# Fitting a nanobody to an AlpA family phage regulatory protein

Let us begin with a glutamate. It sat on a helix of our target, an AlpA family phage regulatory protein from Hyphomicrobiales, and the backbone of a nanobody loop lay right against it.

Here was the target: MENAVSEAVPTETVSFCSIAETCEITSLSRPTIWRLVRDGTFPRPVALTDRRNAFVRSEVNAWLRERIESRSAPVDA

And here was the starting nanobody: QVQLVESGGGSVQPGESLRLSCQASGRLSIFIRVAWYRQAPGKQRELVARIGKYGGIKYGDSAWGRFTISRDNTRNTVYLQMTSLNVEDTAVYYCNGETGFGLSPSDTTSYWGRGTQVTVSS

Computed backbone of the complex, before any changes:
């Protein structure tokens, strides 16, 4: 019903990032990512199996956009 | 339908404080960002503060140093703590939420509350 063409890449619209891939695209270390997850300032991982976690790619991208949008302009305070 | 309901407005004297609340009828987590805007009589609506789902904050020029935005996901509420109020802060304050429904980044919908009046007068 709500299957508009804007969802033309349905499988690629929902995909995961491994921990290593997440480090690459965020430029953050593994320890930093887990600290941010614990603090609630990074997307929570998804359990794929009992032993495997991944991040949702769209959520990591939203986090990146949030960092960009929260960038302070050079404003003398 | 998701609704945003503002509260906490009222009349105060210069130098006093108020805390505004914006409560979502559903889970606050559906919003990728929530913001406070204000509109004074005869002026254009302006951003006061914005908070992202992951904690990123942006303040408008009129708010920095005096106002603090925060959110409480357990209460599904975003707050705007206003201190050192002056007559220039008199306006209707609006809560705005923008959704990012998970599977499609282009599926963003904007929701507005009805507003709450803040009046600062001596």
């Amino acid at each position: 019903m709500e299957n508009a063409v804007s969802e033309a890449v349905p499988t690629e619209t929902v995909s995961f990032c491994s921990i290593a891939e997440t480090c690459e695209i965020t430029s953050l270390s593994r320890p930093t990512i887990w600290r941010l997850v614990r603090d609630g300032t990074f997307p929570r991982p998804v359990a794929l199996t009992d032993r495997r976690n991944a991040f949702v790619r769209s959520e990591v991208n939203a986090w990146l956009r949030e960092r960009i949008e929260s960038r302070s302009a050079p404003v003398d305070a | 339908q998701v609704q945003l309901v503002e509260s906490g407005g009222g009349s105060v004297q210069p130098g006093e404080s108020l805390r505004l609340s914006c409560q979502a009828s559903g889970r606050l987590s559906i919003f990728i960002r929530v913001a406070w805007y204000r509109q004074a009589p005869g002026k254009q609506r302006e951003l006061v503060a914005r908070i992202g789902k992951y904690g990123g904050i942006k303040y408008g020029d009129s708010a920095w140093g005096r106002f603090t935005i925060s959110r409480d996901n357990t209460r599904n509420t975003v707050y705007l703590q206003m201190t050192s109020l002056n007559v220039e802060d008199t306006a209707v304050y609006y809560c705005n939420g923008e959704t990012g429904f998970g599977l499609s980044p282009s599926d963003t919908t904007s929701y507005w509350g009805r507003g709450t009046q803040v009046t600062v007068s001596s």

Every structure and outcome came from a computational prediction, and none was measured. Residues were numbered sequentially along each chain, without an antibody numbering scheme.

That glutamate was the target's Glu66, and the binder's CDR2 hydrogen-bonded to it through the backbone of Lys53, Tyr54, Gly55 and Gly56. Tyr54 also rested against a patch formed by the target's loop residues Thr41, Phe42 and Pro43 and its helical residues Ala62, Trp63 and Glu66. From CDR1, the binder's Arg33 made a salt bridge with the target's Glu69.

At each step, a script made an edit to the parent sequence, meaning the best binder found up to that point.

## 1. Tyr54→Trp

With Tyr54→Trp in CDR2, the modelled interface improved. Tryptophan kept the backbone hydrogen bond to the target's Glu66, covered the same patch as tyrosine, and also reached the target's Glu59. Its broader ring system probably fitted this largely nonpolar surface more fully. The edit was carried into the parent sequence.

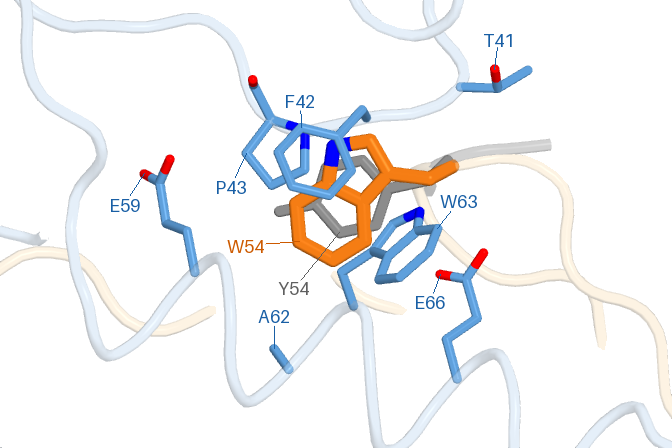
Tyr54→Trp, with the old side chain in gray, the new one in orange, and target residues including Phe42, Pro43, Glu59 and Trp63 in blue. These views use one predicted model apiece and draw its polar contacts as dashes; the discussion ignores those that don't recur across predictions.

## 2. Trp54→Met

Trp54→Met brought a large predicted loss. Where tryptophan had spanned the target's loop and helix, methionine left the binder without a reliable placement. Methionine is hydrophobic but slender and flexible, which suggested that the patch favored a broad, rigid face. Tryptophan stayed.

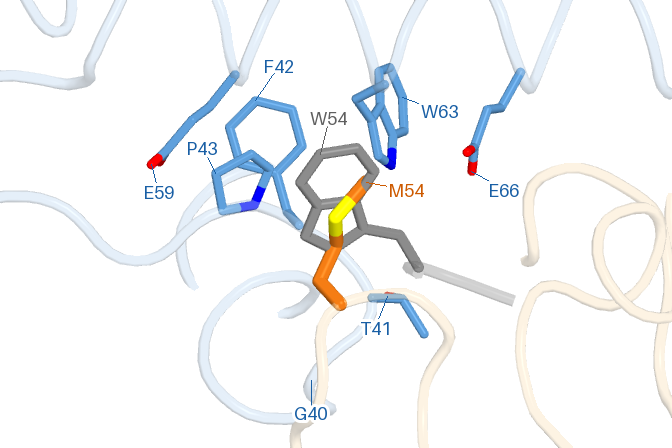
Trp54→Met beside the target's Thr41, Phe42, Pro43 and Trp63.

## 3. Gly52→Arg

Nearby in CDR2, Gly52→Arg ranked far lower than the parent sequence. Glycine had only grazed the target's Glu66, and with arginine the complex could not be modelled with confidence. We might have expected attraction to the glutamate, but there was probably too little room for a side chain. The edit was dropped.

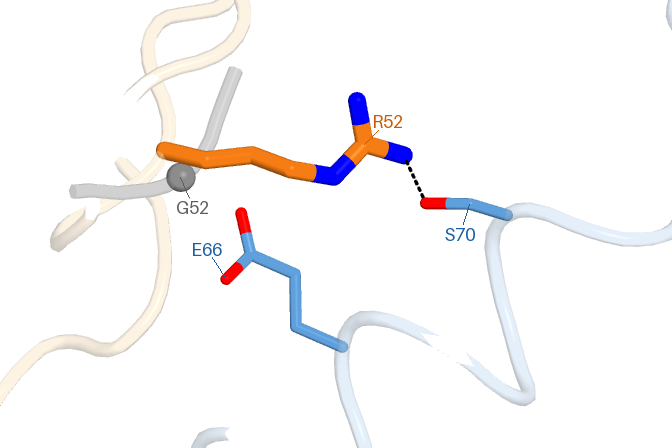
Gly52→Arg with the target's Glu66 and Ser70.

## 4. Gly56→Ser

The modelled interface deteriorated sharply with Gly56→Ser, also in CDR2. Serine preserved the backbone hydrogen bond to the target's Glu66 and added packing against that residue, but the binder shifted. Glycine can adopt backbone angles that strain other residues, and the loop may have relied on that freedom. The parent sequence kept Gly56.

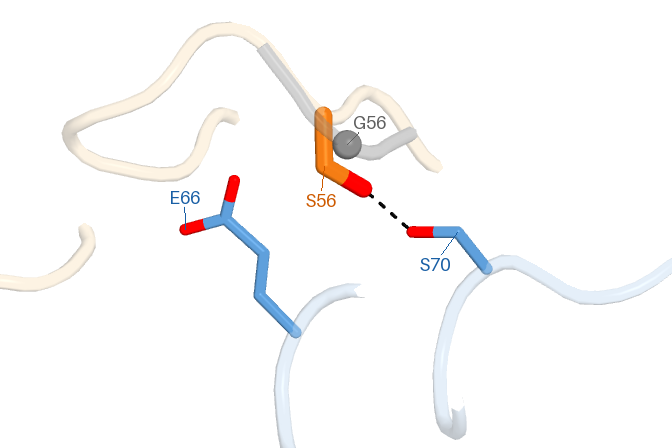
Gly56→Ser near the target's Glu66 and Ser70.

## 5. Trp54→Ser

Trp54→Ser ranked far lower and was discarded. Tryptophan had lain across the patch around the target's Phe42, Pro43 and Trp63, whereas the serine variant found no convincing position. A small polar side chain presumably left too much of that surface uncovered.

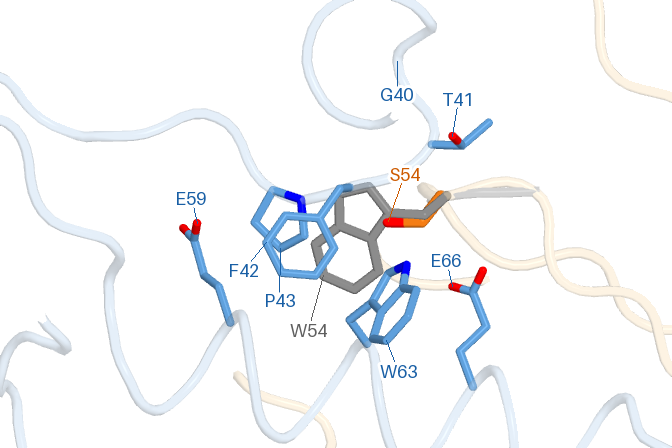
Trp54→Ser, laid onto the parent sequence's pose, with the target's Phe42, Pro43, Trp63 and Glu66.

## 6. Gly56→Glu

A large predicted loss followed Gly56→Glu. Glycine's backbone had bonded to the target's Glu66, but the variant gave no trustworthy arrangement to inspect. Repulsion between the glutamates may have contributed, although neutral serine had also fared badly, so the loss of glycine was the simpler explanation. The edit was set aside.

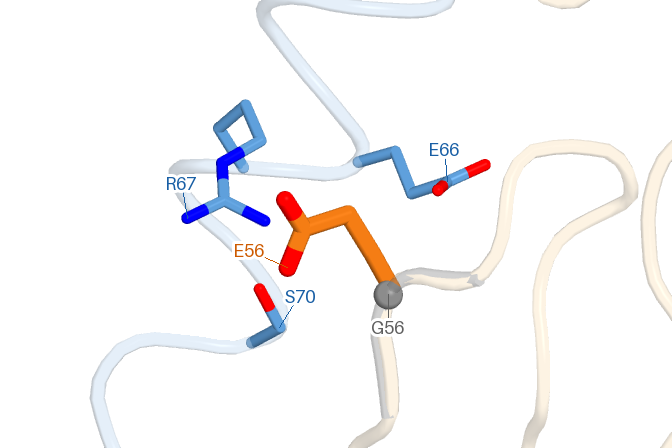
Gly56→Glu, superimposed on the parent sequence's pose, with the target's Glu66, Arg67 and Ser70.

## 7. Gly56→Tyr

Gly56→Tyr ranked lower than the parent sequence. The binder moved but retained the backbone hydrogen bond to the target's Glu66. Tyrosine also leaned against the target's Trp63, Glu66 and Arg67 and hydrogen-bonded to the backbone of its Thr41. These additions may have repaid part of the cost of replacing glycine, since the loss was milder than with serine or glutamate. Still, glycine stayed.

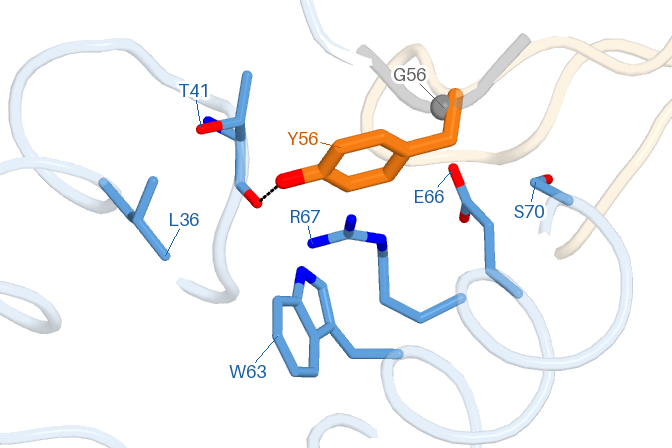
Gly56→Tyr among the target's Thr41, Trp63, Glu66 and Arg67.

## 8. Arg50→Val

Arg50→Val, at the start of CDR2, produced a predicted gain. Arginine had formed a salt bridge with the target's Glu69, and valine simply nestled against that residue. Meanwhile, the binder's Phe101 in CDR3 picked up a contact with the target's Ser58.

Why might giving up a salt bridge help? The binder's Arg33 already offered Glu69 a charged partner, so a compact neighbor may have fitted better than another long, positive side chain. Val50 joined Trp54 in the parent sequence.

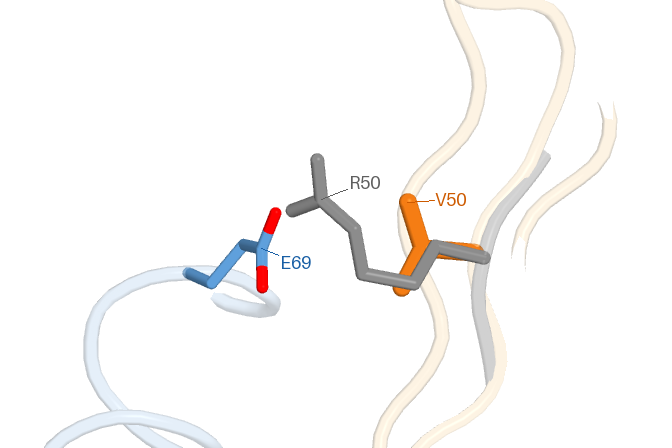
Arg50→Val next to the target's Glu69.

## 9. Trp54→Phe

With Trp54→Phe, the modelled interface deteriorated. Phenylalanine touched the same target residues as tryptophan and kept the backbone hydrogen bond to Glu66, though the binder settled differently. The contacts alone did not explain the loss, but the smaller ring perhaps covered the patch less completely. Tryptophan was retained.

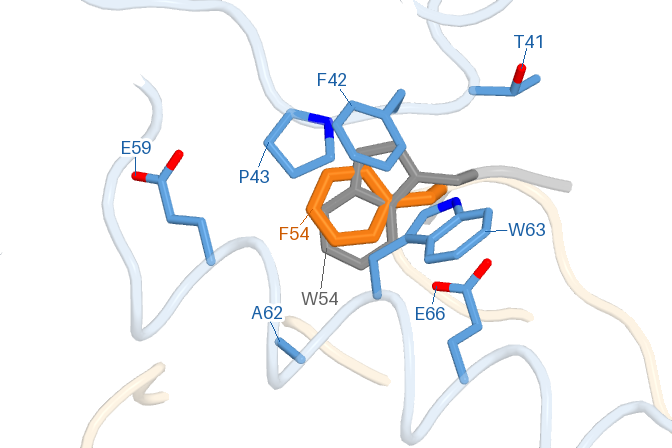
Trp54→Phe against the target's Phe42, Pro43, Ala62 and Trp63.

## 10. Gly56→Gln

Gly56→Gln caused a large predicted loss and was not kept. In place of an arrangement with glycine bonded to the target's Glu66, no dependable complex emerged. Glutamine resembles glutamate without the charge, so this result strengthened the inference that repulsion was not the main problem in step 6.

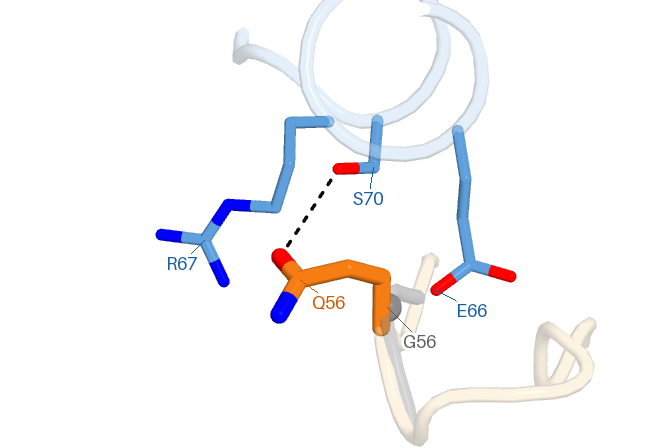
Gly56→Gln alongside the target's Glu66, Arg67 and Ser70.

## 11. Ser104→Arg

Over in CDR3, Ser104→Arg left the ranking essentially unchanged. Serine had only brushed the target's Glu12, and arginine found no lasting partner. As the binder shifted, its Leu103 gained contact with the target's Thr13, while its Phe101 lost contact with the target's Ser58. Those changes may have offset each other. The parent sequence kept serine.

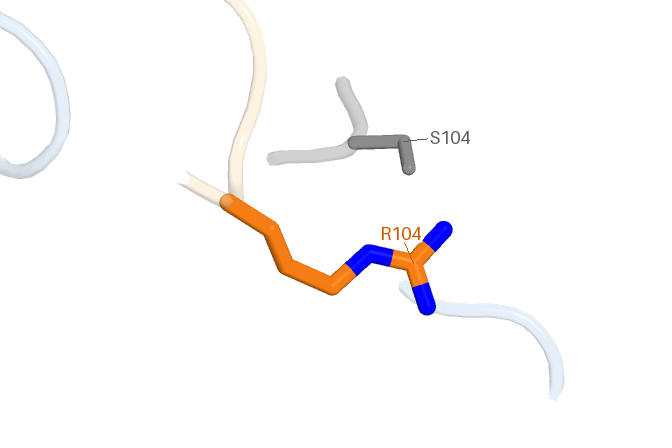
Ser104→Arg, with the old binder laid onto the new pose and no target residue close enough to be drawn.

## 12. Ile57→Arg

Ile57→Arg in CDR2 ranked about level with the parent sequence. Isoleucine had made glancing contact with the target's Ser70 and Ala73, and arginine, in a shifted pose, skimmed only Ser70. The position seemed too peripheral for even this change in chemistry to matter much. Isoleucine remained.

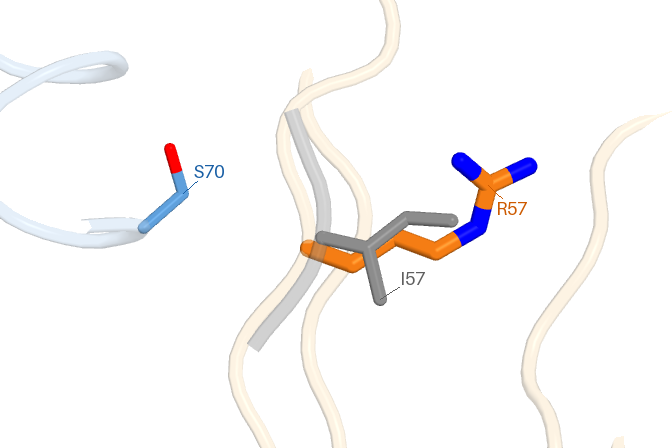
Ile57→Arg near the target's Ser70.

## 13. Trp54→Tyr

Trp54→Tyr, a return to the starting residue with Val50 now present, ranked lower. Tyrosine held the backbone hydrogen bond to the target's Glu66 and most of the packing, but no longer reached the target's Ala62. As in step 1, the larger ring appeared to suit the patch better, and tryptophan stayed.

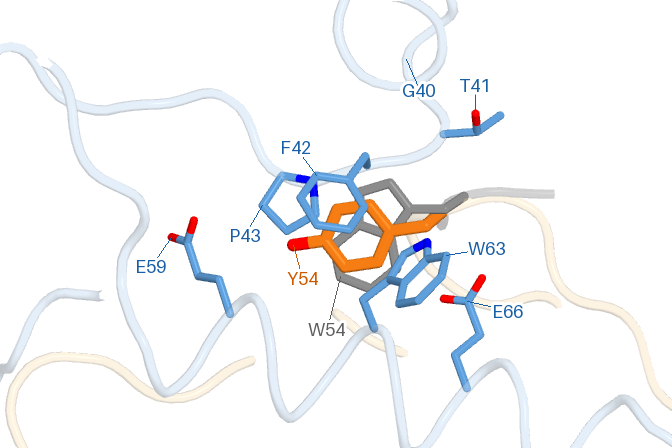
Trp54→Tyr with the target's Thr41, Phe42, Pro43 and Trp63.

## 14. Gly52→Ala

After Gly52→Ala, the modelled interface deteriorated severely. Alanine pressed against the target's Glu66, which glycine had scarcely touched. Since both alanine and arginine fared so poorly, even a methyl group probably crowded the glutamate or disturbed the loop around it. The edit was rejected.

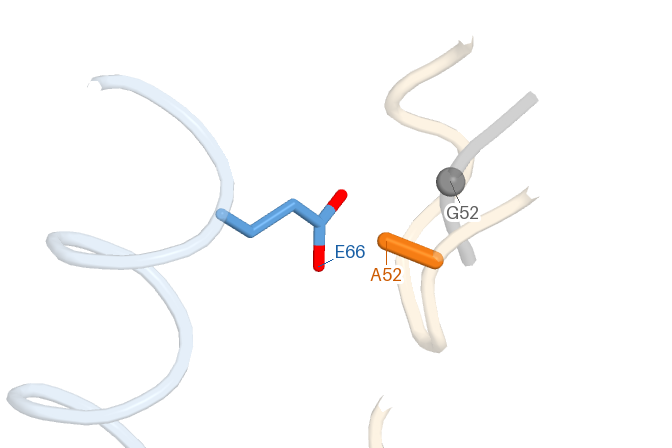
Gly52→Ala beside the target's Glu66.

## 15. Trp54→Ile

Trp54→Ile led to a steep predicted loss. Tryptophan's fit across the target's loop and helix gave way to an uncertain placement of the whole binder. Branched isoleucine, like methionine, offered hydrophobicity without a flat aromatic face, and that was apparently not enough. The parent sequence stood.

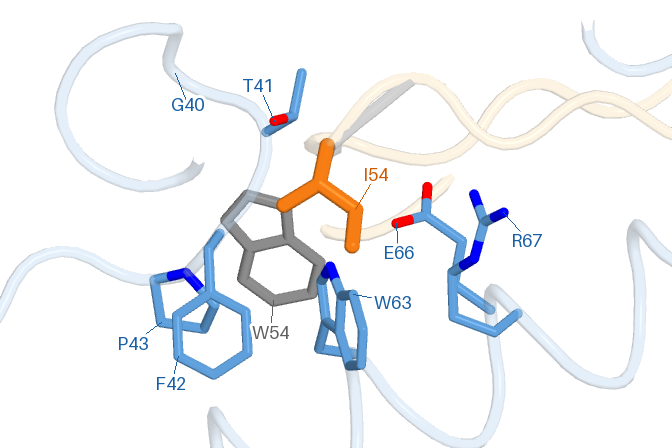
Trp54→Ile, overlaid on the parent sequence's pose, with the target's Phe42, Pro43, Trp63 and Glu66.

## 16. Val50→Leu

Val50→Leu ranked lower than the parent sequence. Valine had sat against the target's Glu69, whereas leucine, despite being longer, hardly met it. Valine branches closer to the backbone, and that compact shape may have suited the space better than either leucine or arginine. Val50 was kept.

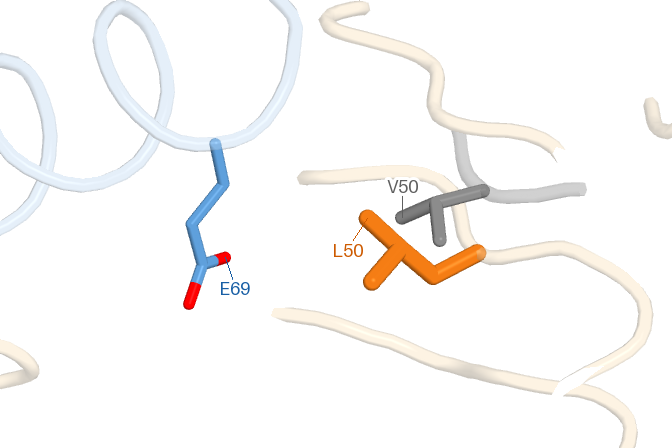
Val50→Leu with the target's Glu69.

## 17. Gly56→Ile

The predicted loss from Gly56→Ile was large. Isoleucine kept its own backbone hydrogen bond to the target's Glu66 and added packing against Glu66, Arg67 and Ser70. However, the binder shifted, and its neighboring Gly55 lost its backbone hydrogen bond to Glu66. The new packing seemed to come at the expense of the loop's fit, and the edit was dropped.

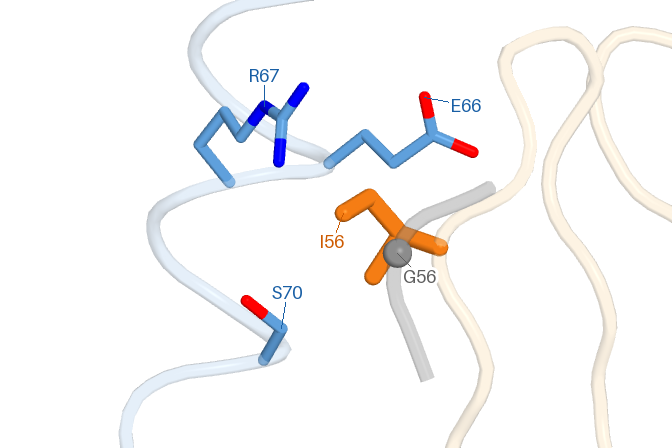
Gly56→Ile against the target's Glu66, Arg67 and Ser70.

## 18. Gly56→Pro

Gly56→Pro ranked far lower. Glycine had hydrogen-bonded through its backbone to the target's Glu66, and the proline variant could not be placed with any assurance. Proline lacks the amide hydrogen and restricts the backbone, so it plausibly compromised both the bond and the loop's shape. Glycine again remained.

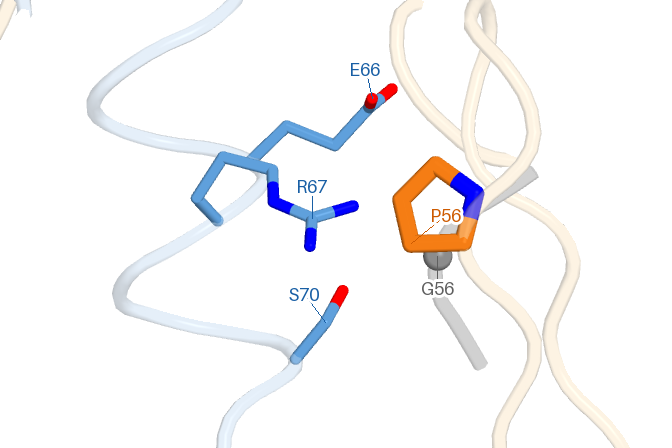
Gly56→Pro near the target's Glu66, Arg67 and Ser70.

## 19. Phe101→Tyr

Phe101→Tyr in CDR3 gave neither a clear predicted gain nor a clear loss. Phenylalanine had touched the target's Ser58, and tyrosine extended that contact to Glu59 and Ala62 as the binder repositioned. The contacts did not reveal why the wider reach earned nothing. The parent sequence kept phenylalanine.

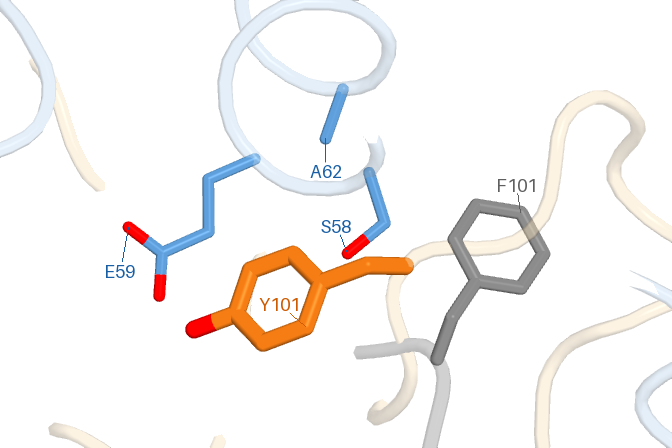
Phe101→Tyr, with the old binder laid onto the new pose, beside the target's Ser58, Glu59 and Ala62.

## What the predictions favored

The best design overall carried Tyr54→Trp and Arg50→Val. It ranked far higher than the starting nanobody, and its interface was predicted with moderate confidence.

Here was its sequence: QVQLVESGGGSVQPGESLRLSCQASGRLSIFIRVAWYRQAPGKQRELVAVIGKWGGIKYGDSAWGRFTISRDNTRNTVYLQMTSLNVEDTAVYYCNGETGFGLSPSDTTSYWGRGTQVTVSS

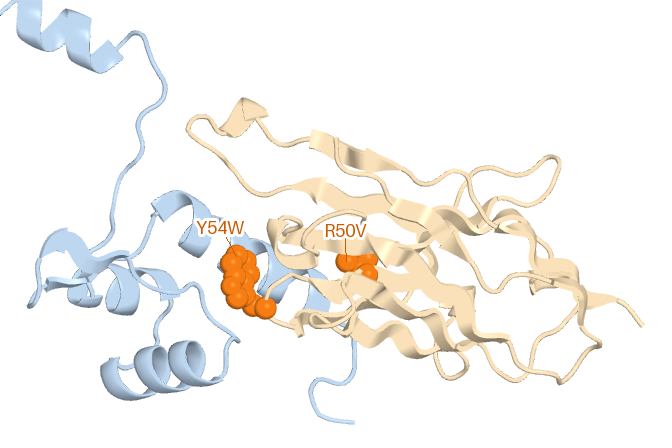
The whole final complex, with the target in pale blue, the binder in pale orange, and the side chains from Arg50→Val and Tyr54→Trp as orange spheres.

So what did this target want from a binder? First, the predictions favored a large aromatic side chain at binder position 54, covering the patch around the target's Phe42, Pro43 and Trp63. Tryptophan ranked highest, tyrosine and phenylalanine lower, and methionine, isoleucine and serine far lower.

Second, they favored a CDR2 backbone that could hydrogen-bond to the target's Glu66 from Lys53 through Gly56, with glycine at binder positions 52 and 56. Every replacement tried at those glycines brought a predicted loss, even when it added contacts.

Third, beside the target's Glu69, they favored compact valine at binder position 50 over arginine or leucine. In the final model, the binder's Arg33 supplied the salt bridge and its Lys58 lay against the same glutamate, though neither was tested by an edit. The edits tried at binder positions 57, 101 and 104 made little difference.

The things to avoid, by these predictions, were a smaller or nonaromatic residue at binder position 54, a longer one at 50, and a side chain in place of Gly52 or Gly56.